# Nanobody mutations at a methionine-rich surface of PCu(A)C

The site on the copper chaperone PCu(A)C from Rhodospirillales posed a mixed chemical problem. Flexible, nonpolar methionines lay among histidines and charged residues, so a nanobody had to cover greasy surface while accommodating polar neighbors. All structures and binding effects described here were computed, and none was tested experimentally.

Target sequence: MTMPAAASKGPITVTGAWARPTIAKMKISAAYFAATIADGATDTLIAAKTPVADKAELHQHIMQGDVAKMRPVDAVPLSPGHPVVFQPGGYHIMIMGVKNPPLREGTTFPLTLTFEKAGDVTVTVNVSKMGSGMSHGTMDHGKMDHGQHK

Starting nanobody sequence: EVQLVESGGGLVQPGGSLRLSCAASGFSLDWFYNSWVRQAPGKGLEWIGRIDTEGDTTYNPSLKSLVTISRDNSKNTLYLQMNSLRAEDTATYYCATAAFFGDRFEFYNWGQGTTVTVSS

Here is the predicted structure of the unmutated complex.
């Protein structure tokens, strides 16, 4: 069964899963998605894993003064009307020890998210350079001569 | 458990040399860029240098002649060799790891620091 942009299990729906391609020789990536839960239910995202890497952890981007840091997150609660959004600058799945082959744009890999009540939900993650400076819409794009579409 | 532990600090006389170590556990240093940073008493953080995933080093120009960064991937350990130490090199020395996601470096982990005192 092909999983379009969504995966569901019980009251949980996970959508829009994507991850950055690995940079040459770096064995790190970040994955992003949105998760919602149906009315009348609650749950908690507590873990992640993938066969393409040694470790996957829930992290949050933070700024301490001028320093950008990643901070581990033990759990992310889900409740109706309060979607959990993993996006650049916010929460992400830190994917560490990426195995061969590296994660290349246009490929996919499975990511398993573990919810405390619902258990494991496996989504197909699209590897993409989304937001990689090609989609900035501000004055920082005074050099609009870059090839922007792929 | 993910850790970076610095060691090798202590009291050293001016003109002396010291090698600091940073042992990593729970992850591999060669997954990340690795850096040394120091903080003198009452001062802000000062970047010393970085070693990238291919082993290439970049240094703070003001410290370049005094320091050498190396990494032993088989021991999962980062090193900082310091020579010709002066009183102004008295500081707490930290190792750190960082990832690059295409737009900025984000730090994954920092050590707790090791203190070097250069006393005449």
């Amino acid at each position: 069964m092909t999983m379009p942009a969504a995966a569901s299990k019980g009251p949980i729906t996970v959508t829009g899963a994507w991850a950055r391609p690995t940079i040459a020789k770096m064995k790190i990536s970040a994955a992003y998605f949105a998760a919602t839960i149906a009315d009348g239910a609650t749950d908690t995202l507590i873990a992640a894993k993938t066969p393409v890497a040694d470790k996957a952890e829930l992290h949050q981007h933070i700024m301490q003064g001028d320093v950008a840091k990643m901070r581990p997150v033990d759990a992310v609660p889900l409740s109706p009307g309060h979607p959990v959004v993993f996006q650049p600058g916010g929460y992400h799945i830190m994917i560490m020890g990426v195995k061969n082959p590296p994660l290349r744009e246009g490929t996919t890999f499975p990511l398993t998210l573990t919810f405390e009540k619902a258990g494991d939900v496996t989504v197909t993650v699209n590897v993409s350079k989304m937001g990689s400076g090609m989609s900035h819409g501000t004055m920082d794009h005074g050099k609009m001569d870059h090839g922007q579409h792929k | 458990e993910v850790q970076l532990v610095e060691s090798g600090g202590g009291l050293v006389q001016p003109g002396g040399s010291l090698r600091l170590s940073c042992a990593a556990s729970g992850f591999s240093l060669d997954w990340f860029y690795n850096s040394w940073v120091r903080q003198a008493p009452g001062k802000g953080l000062e970047w010393i240098g970085r070693i990238d995933t291919e082993g290439d080093t970049t240094y703070n120009p003001s410290l370049k002649s005094l320091v050498t960064i190396s990494r032993d991937n088989s021991k999962n350990t980062l090193y900082l060799q310091m020579n010709s130490l002066r009183a102004e090199d008295t500081a707490t020395y930290y190792c750190a790891t960082a990832a690059f996601f295409g737009d900025r470096f984000e730090f994954y982990n920092w050590g707790q620091g090791t203190t070097v005192t250069v006393s005449s």

Numbering ran sequentially along each chain, without an antibody scheme. Each variant was made from, and compared with, the working design, meaning the best sequence up to that point. All mutations were in the binder.

## CDR1 and CDR3 against the target's strands

In D30S+F101I+F105Y, the main contact residue replaced was binder F101, which had packed against target R20, I28, S29, A30, M70 and M94 and made a backbone hydrogen bond to R20. Binder D30 had no stable contact, and F105 only grazed target A68. Computationally, the variant bound comparably to the working design and was not kept. I101 retained target I28 and M70, S30 brushed target K27, Y105 had no lasting partner, and binder Y108 gained target M94. A smaller hydrophobic residue at 101 appeared tolerable in this combination.

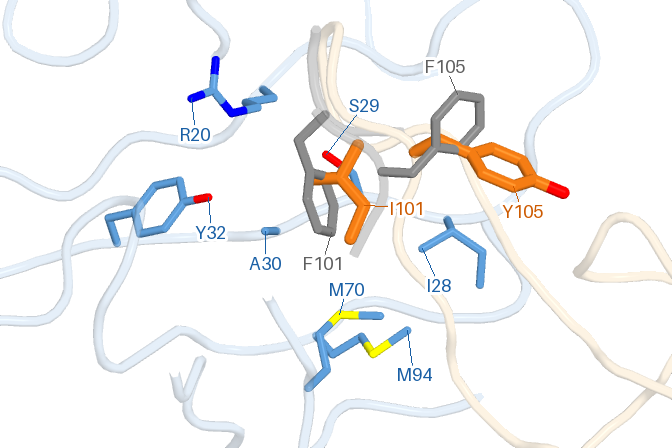
F101I and F105Y, with old side chains gray, new ones orange, and target residues including R20, I28, M70 and M94 blue. These views use one predicted model apiece and draw its polar contacts as dashes; only those that persist from model to model count as bonds in the text.

Y33I replaced a tyrosine that rested on target M26. Predicted binding strength seemed level with that of the working design, which stayed in place. I33 lost the contact, while binder E106 gained target A68 and Y108 gained target M94, possibly in compensation.

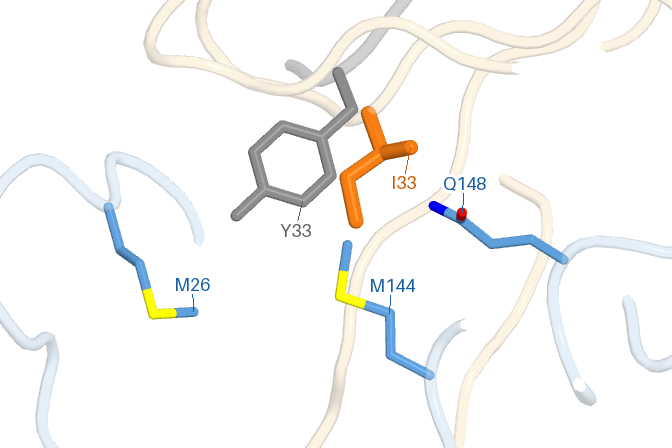
Y33I with target M26, M144 and Q148.

F101D put a carboxylate where the ring had met target I28, M70 and M94. The mutant was expected to bind less avidly than the working design. No reliable pose emerged, but burying a charge among these nonpolar side chains was probably costly.

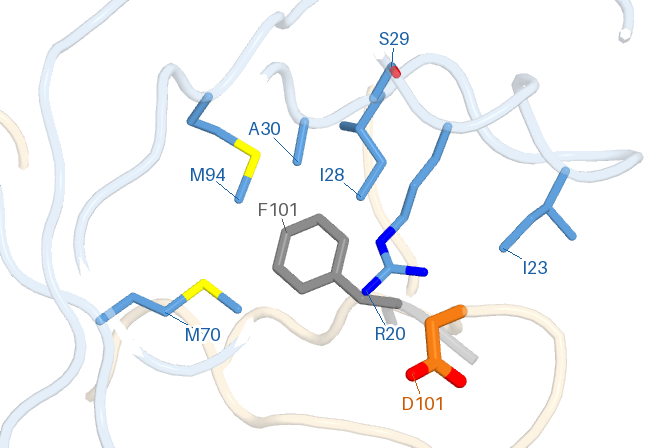
F101D with target R20, I28, M70 and M94.

Y108A removed a ring that lay against target H59 and M96. In the calculations, this binder compared very unfavorably with the working design and could not be placed with confidence. Alanine was presumably too small to cover that surface.

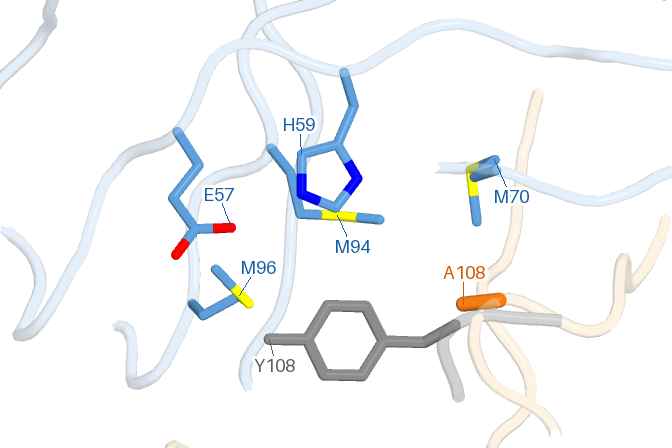
Y108A with target E57, H59 and M96.

G26T+W31Q+E106V altered both loops. Binder G26 had made a backbone hydrogen bond to target K55, and W31 had covered target K27, D54, M96 and G97. Binder E106 had hydrogen-bonded to target H61 and touched M70. Modeled binding seemed far weaker than for the working design. The pose was uncertain, and the loss could not be assigned to any one mutation.

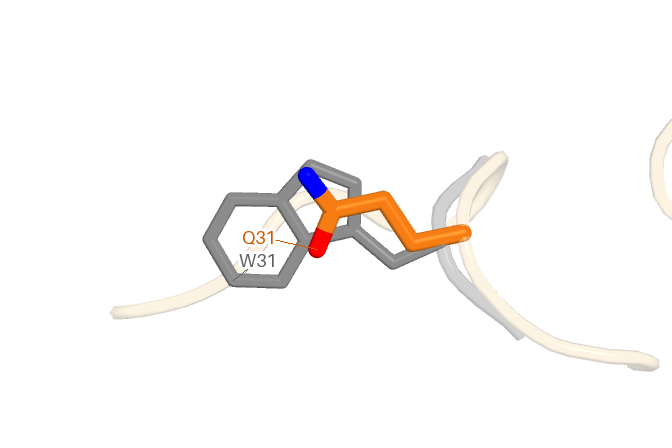
W31Q, with the old binder laid onto the new pose and no target residue near enough to draw.

Y108F removed only the hydroxyl from the ring contacting target H59 and M96. The mutant was predicted to bind far less avidly than the working design, and it gave no dependable pose. Together with Y108A, this suggested that the hydroxyl mattered, although the starting contacts did not show why.

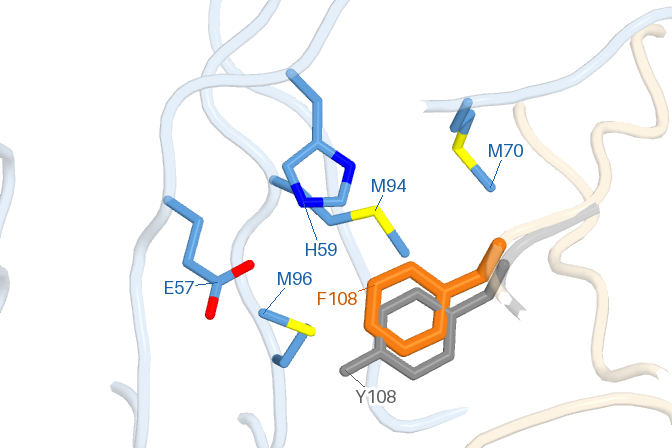
Y108F with target E57, H59 and M96.

W31E exchanged the indole spanning target K27, D54, M96 and G97 for an acid. Computed binding fell far below that of the working design, and the geometry was unresolved. Glutamate probably could not replace the broad ring surface, and it may have been repelled by target D54.

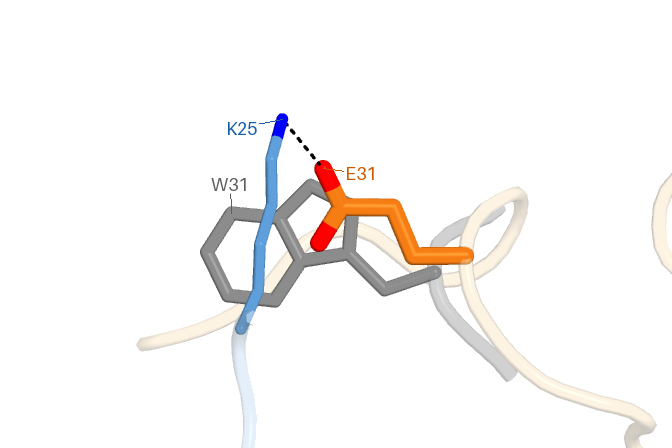
W31E with target K25, the old binder laid onto the new pose.

W31L+F101T+E106G shortened side chains that had contacted target M96, M94 and H61, respectively, among other residues. Predicted binding strength was far lower than for the working design, with no trustworthy pose. Lost packing was a plausible cause, although the individual effects could not be separated.

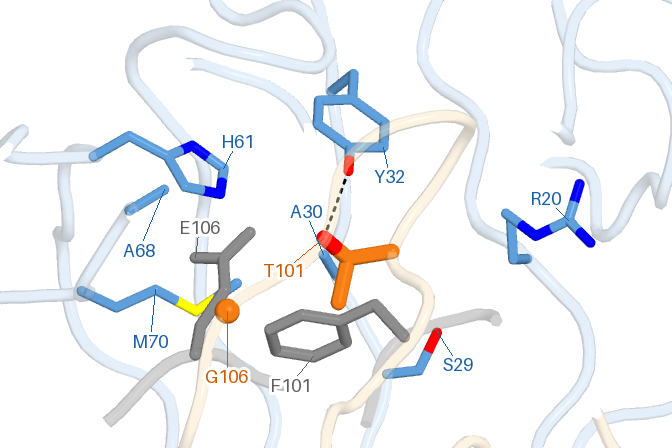
F101T and E106G with target R20, A30, H61 and M70.

F101Y added a hydroxyl to the ring seated among target I28, A30, M70 and M94. The mutant was expected to bind much less avidly than the working design, and its placement was uncertain. Alongside the isoleucine and aspartate results, this suggested a patch that accepted hydrocarbon but accommodated polar groups or extra length poorly. The starting sequence remained the working design.

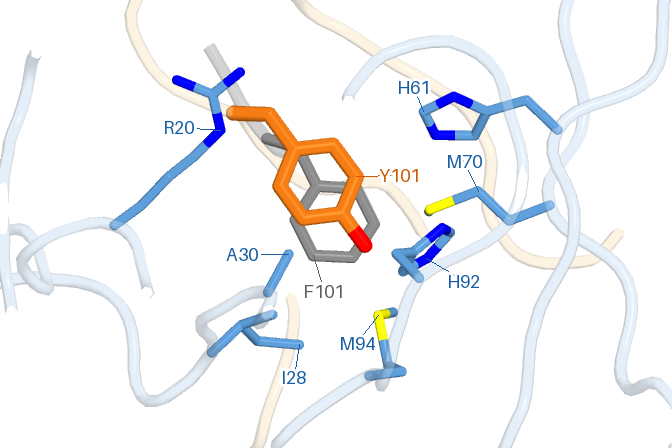
F101Y with target I28, A30, M70, H92 and M94.

## The binder's loops against the target's loops

T53P+T58R+G102D changed peripheral positions. Binder T53 had grazed target K25, G102 had grazed target I23, and T58 had no stable partner. Computationally, the variant bound better than the working design and replaced it. In a shifted pose, D102 formed a salt bridge with target R20 and touched S132, P53 packed against target K25, and binder F101 gained target M26. R58 remained free. The new charge pair was a plausible contributor, but no variant isolated it.

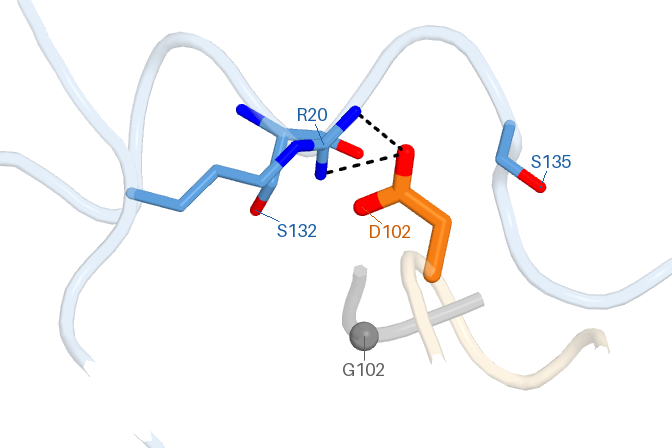
G102D with target R20, S132 and S135, the old binder laid onto the new pose.

D103G removed a CDR3 side chain with no persistent target contact. Modeled binding seemed stronger than for the working design, and the mutation was carried forward. G103 also lacked a partner, so contacts did not explain the gain. Glycine may have eased the loop's conformation or relieved repulsion with neighboring binder D102.

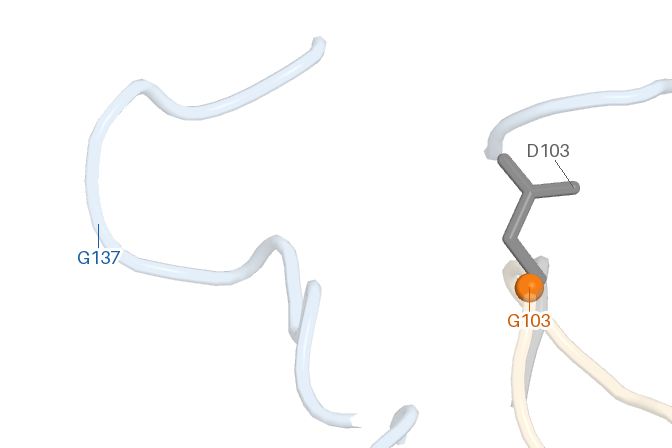
D103G with target G137.

Y33V placed a small branched residue where tyrosine had met target M26. The mutant was predicted to bind less avidly than the working design and was set aside. V33 still touched target M26, but the pose moved, and binder F100 lost that methionine while R104 gained target D140. Because isoleucine had been tolerated in the earlier background, the cost may have reflected this rearrangement more than a need for the ring.

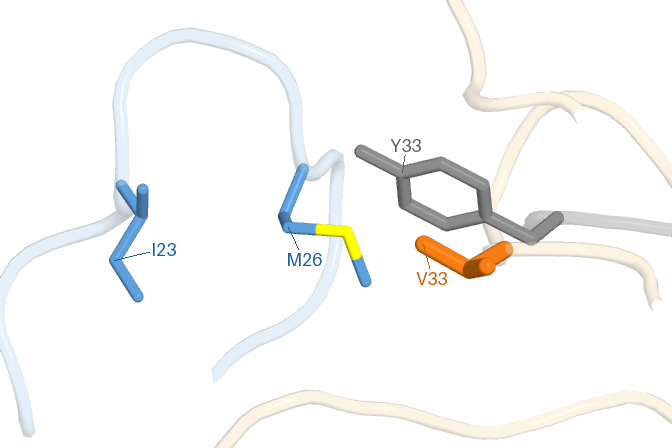
Y33V with target I23 and M26.

In E54D+R58Y+N109Y, binder E54 had rested against target K25, whereas R58 and N109 had no steady partners. In the calculations, the variant bound far more weakly than the working design. D54 formed a salt bridge with target K25, Y58 met target K150, and Y109 hydrogen-bonded to target H59. Binder Y33 also gained target K25 and H149. However, the pose shifted and binder F101 lost target A30 and M94, suggesting that peripheral gains did not repay disturbed central packing.

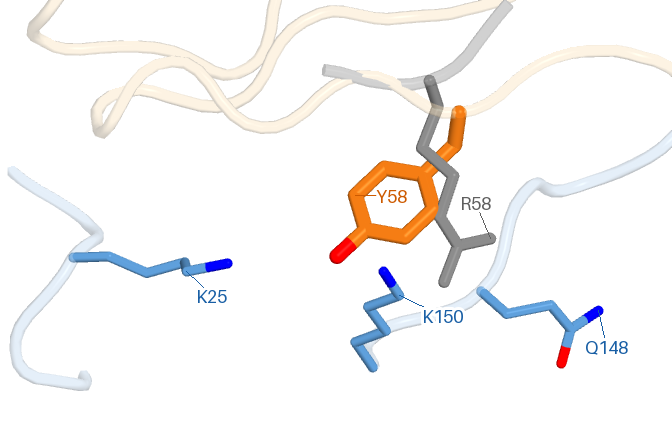
R58Y with target K25, Q148 and K150.

S35R+P53S+R104Y replaced a serine without stable contacts, the proline against target K25 and an arginine against target A68. Predicted binding strength was far below that of the working design. R35 paired with target D145 and S53 hydrogen-bonded to the backbone of target K25, while Y104 only brushed target K143. The shifted pose added some packing, but binder W31 lost target K27 and D54, and binder F32 lost target M94. This loosening of CDR1 may have outweighed the gains.

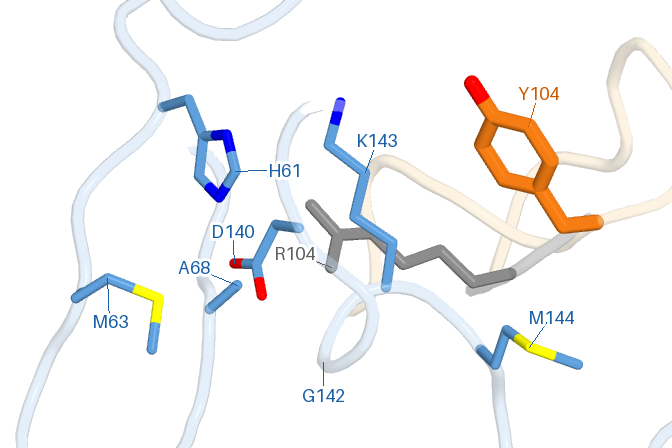
R104Y with target A68, D140, K143 and M144.

P53N alone replaced the proline lying against target K25. The mutant was expected to bind more avidly than the working design and was adopted. N53 hydrogen-bonded to the backbone of target A24, paired backbone to backbone with K25, and packed against K25 and K27. Binder E54 moved its packing from target K25 to A24, Y33 gained target K25, and A99 gained target M26. Unlike proline, asparagine can donate hydrogen bonds from both backbone and side chain, which probably suited this loop. Serine had made similar bonds, but its accompanying mutations may have masked any benefit.

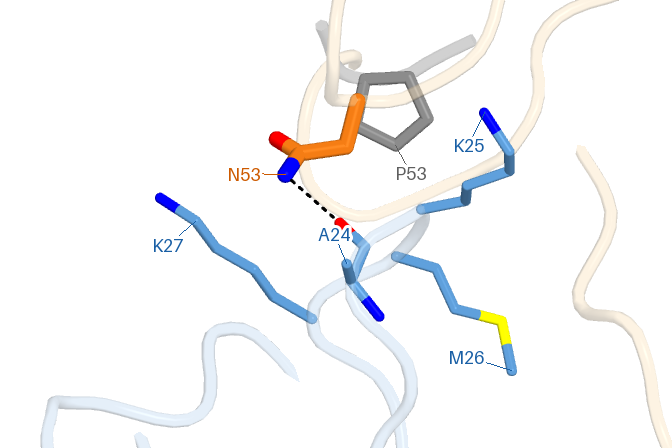
P53N with target A24, K25, M26 and K27.

## The assembled interface

The best design overall carried T53N+T58R+G102D+D103G. It was predicted to bind far better than the start, with a confidently modeled interface.

Final nanobody sequence: EVQLVESGGGLVQPGGSLRLSCAASGFSLDWFYNSWVRQAPGKGLEWIGRIDNEGDTRYNPSLKSLVTISRDNSKNTLYLQMNSLRAEDTATYYCATAAFFDGRFEFYNWGQGTTVTVSS

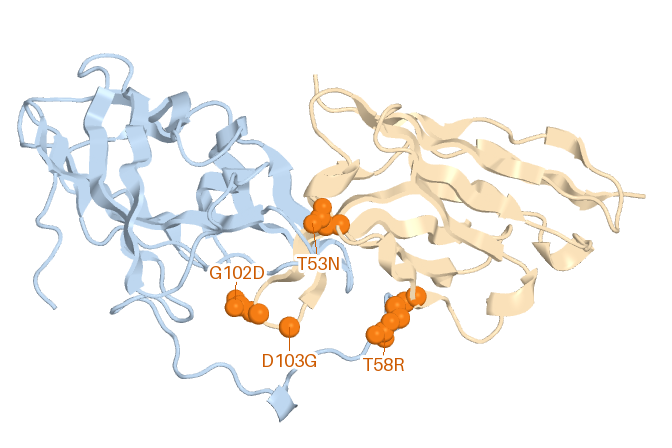
The final complex, with the target pale blue, the binder pale orange and side chains that differ from the start shown as orange spheres.

The predictions favored a hydrophobic center, with binder W31 and F32 over target M96 and a nonpolar residue at binder 101 beside target I28. They also favored tyrosine at binder 108, whose hydrogen bond to target E57 in the final model offered a possible reason for the cost of phenylalanine. Binder E106 bonded to target H61, and the F107 backbone paired with target A68 and M70, although neither position was varied alone.

Around that center, the favored design met target R20 with binder D102, and target K25 with binder D52, E54 and D56. It had a hydrogen-bonding asparagine at binder 53 and glycine at 103. The predictions disfavored polar groups at binder 101, an acid at 31, loss of the hydroxyl at 108, and combinations that added peripheral contacts while loosening the central aromatic residues.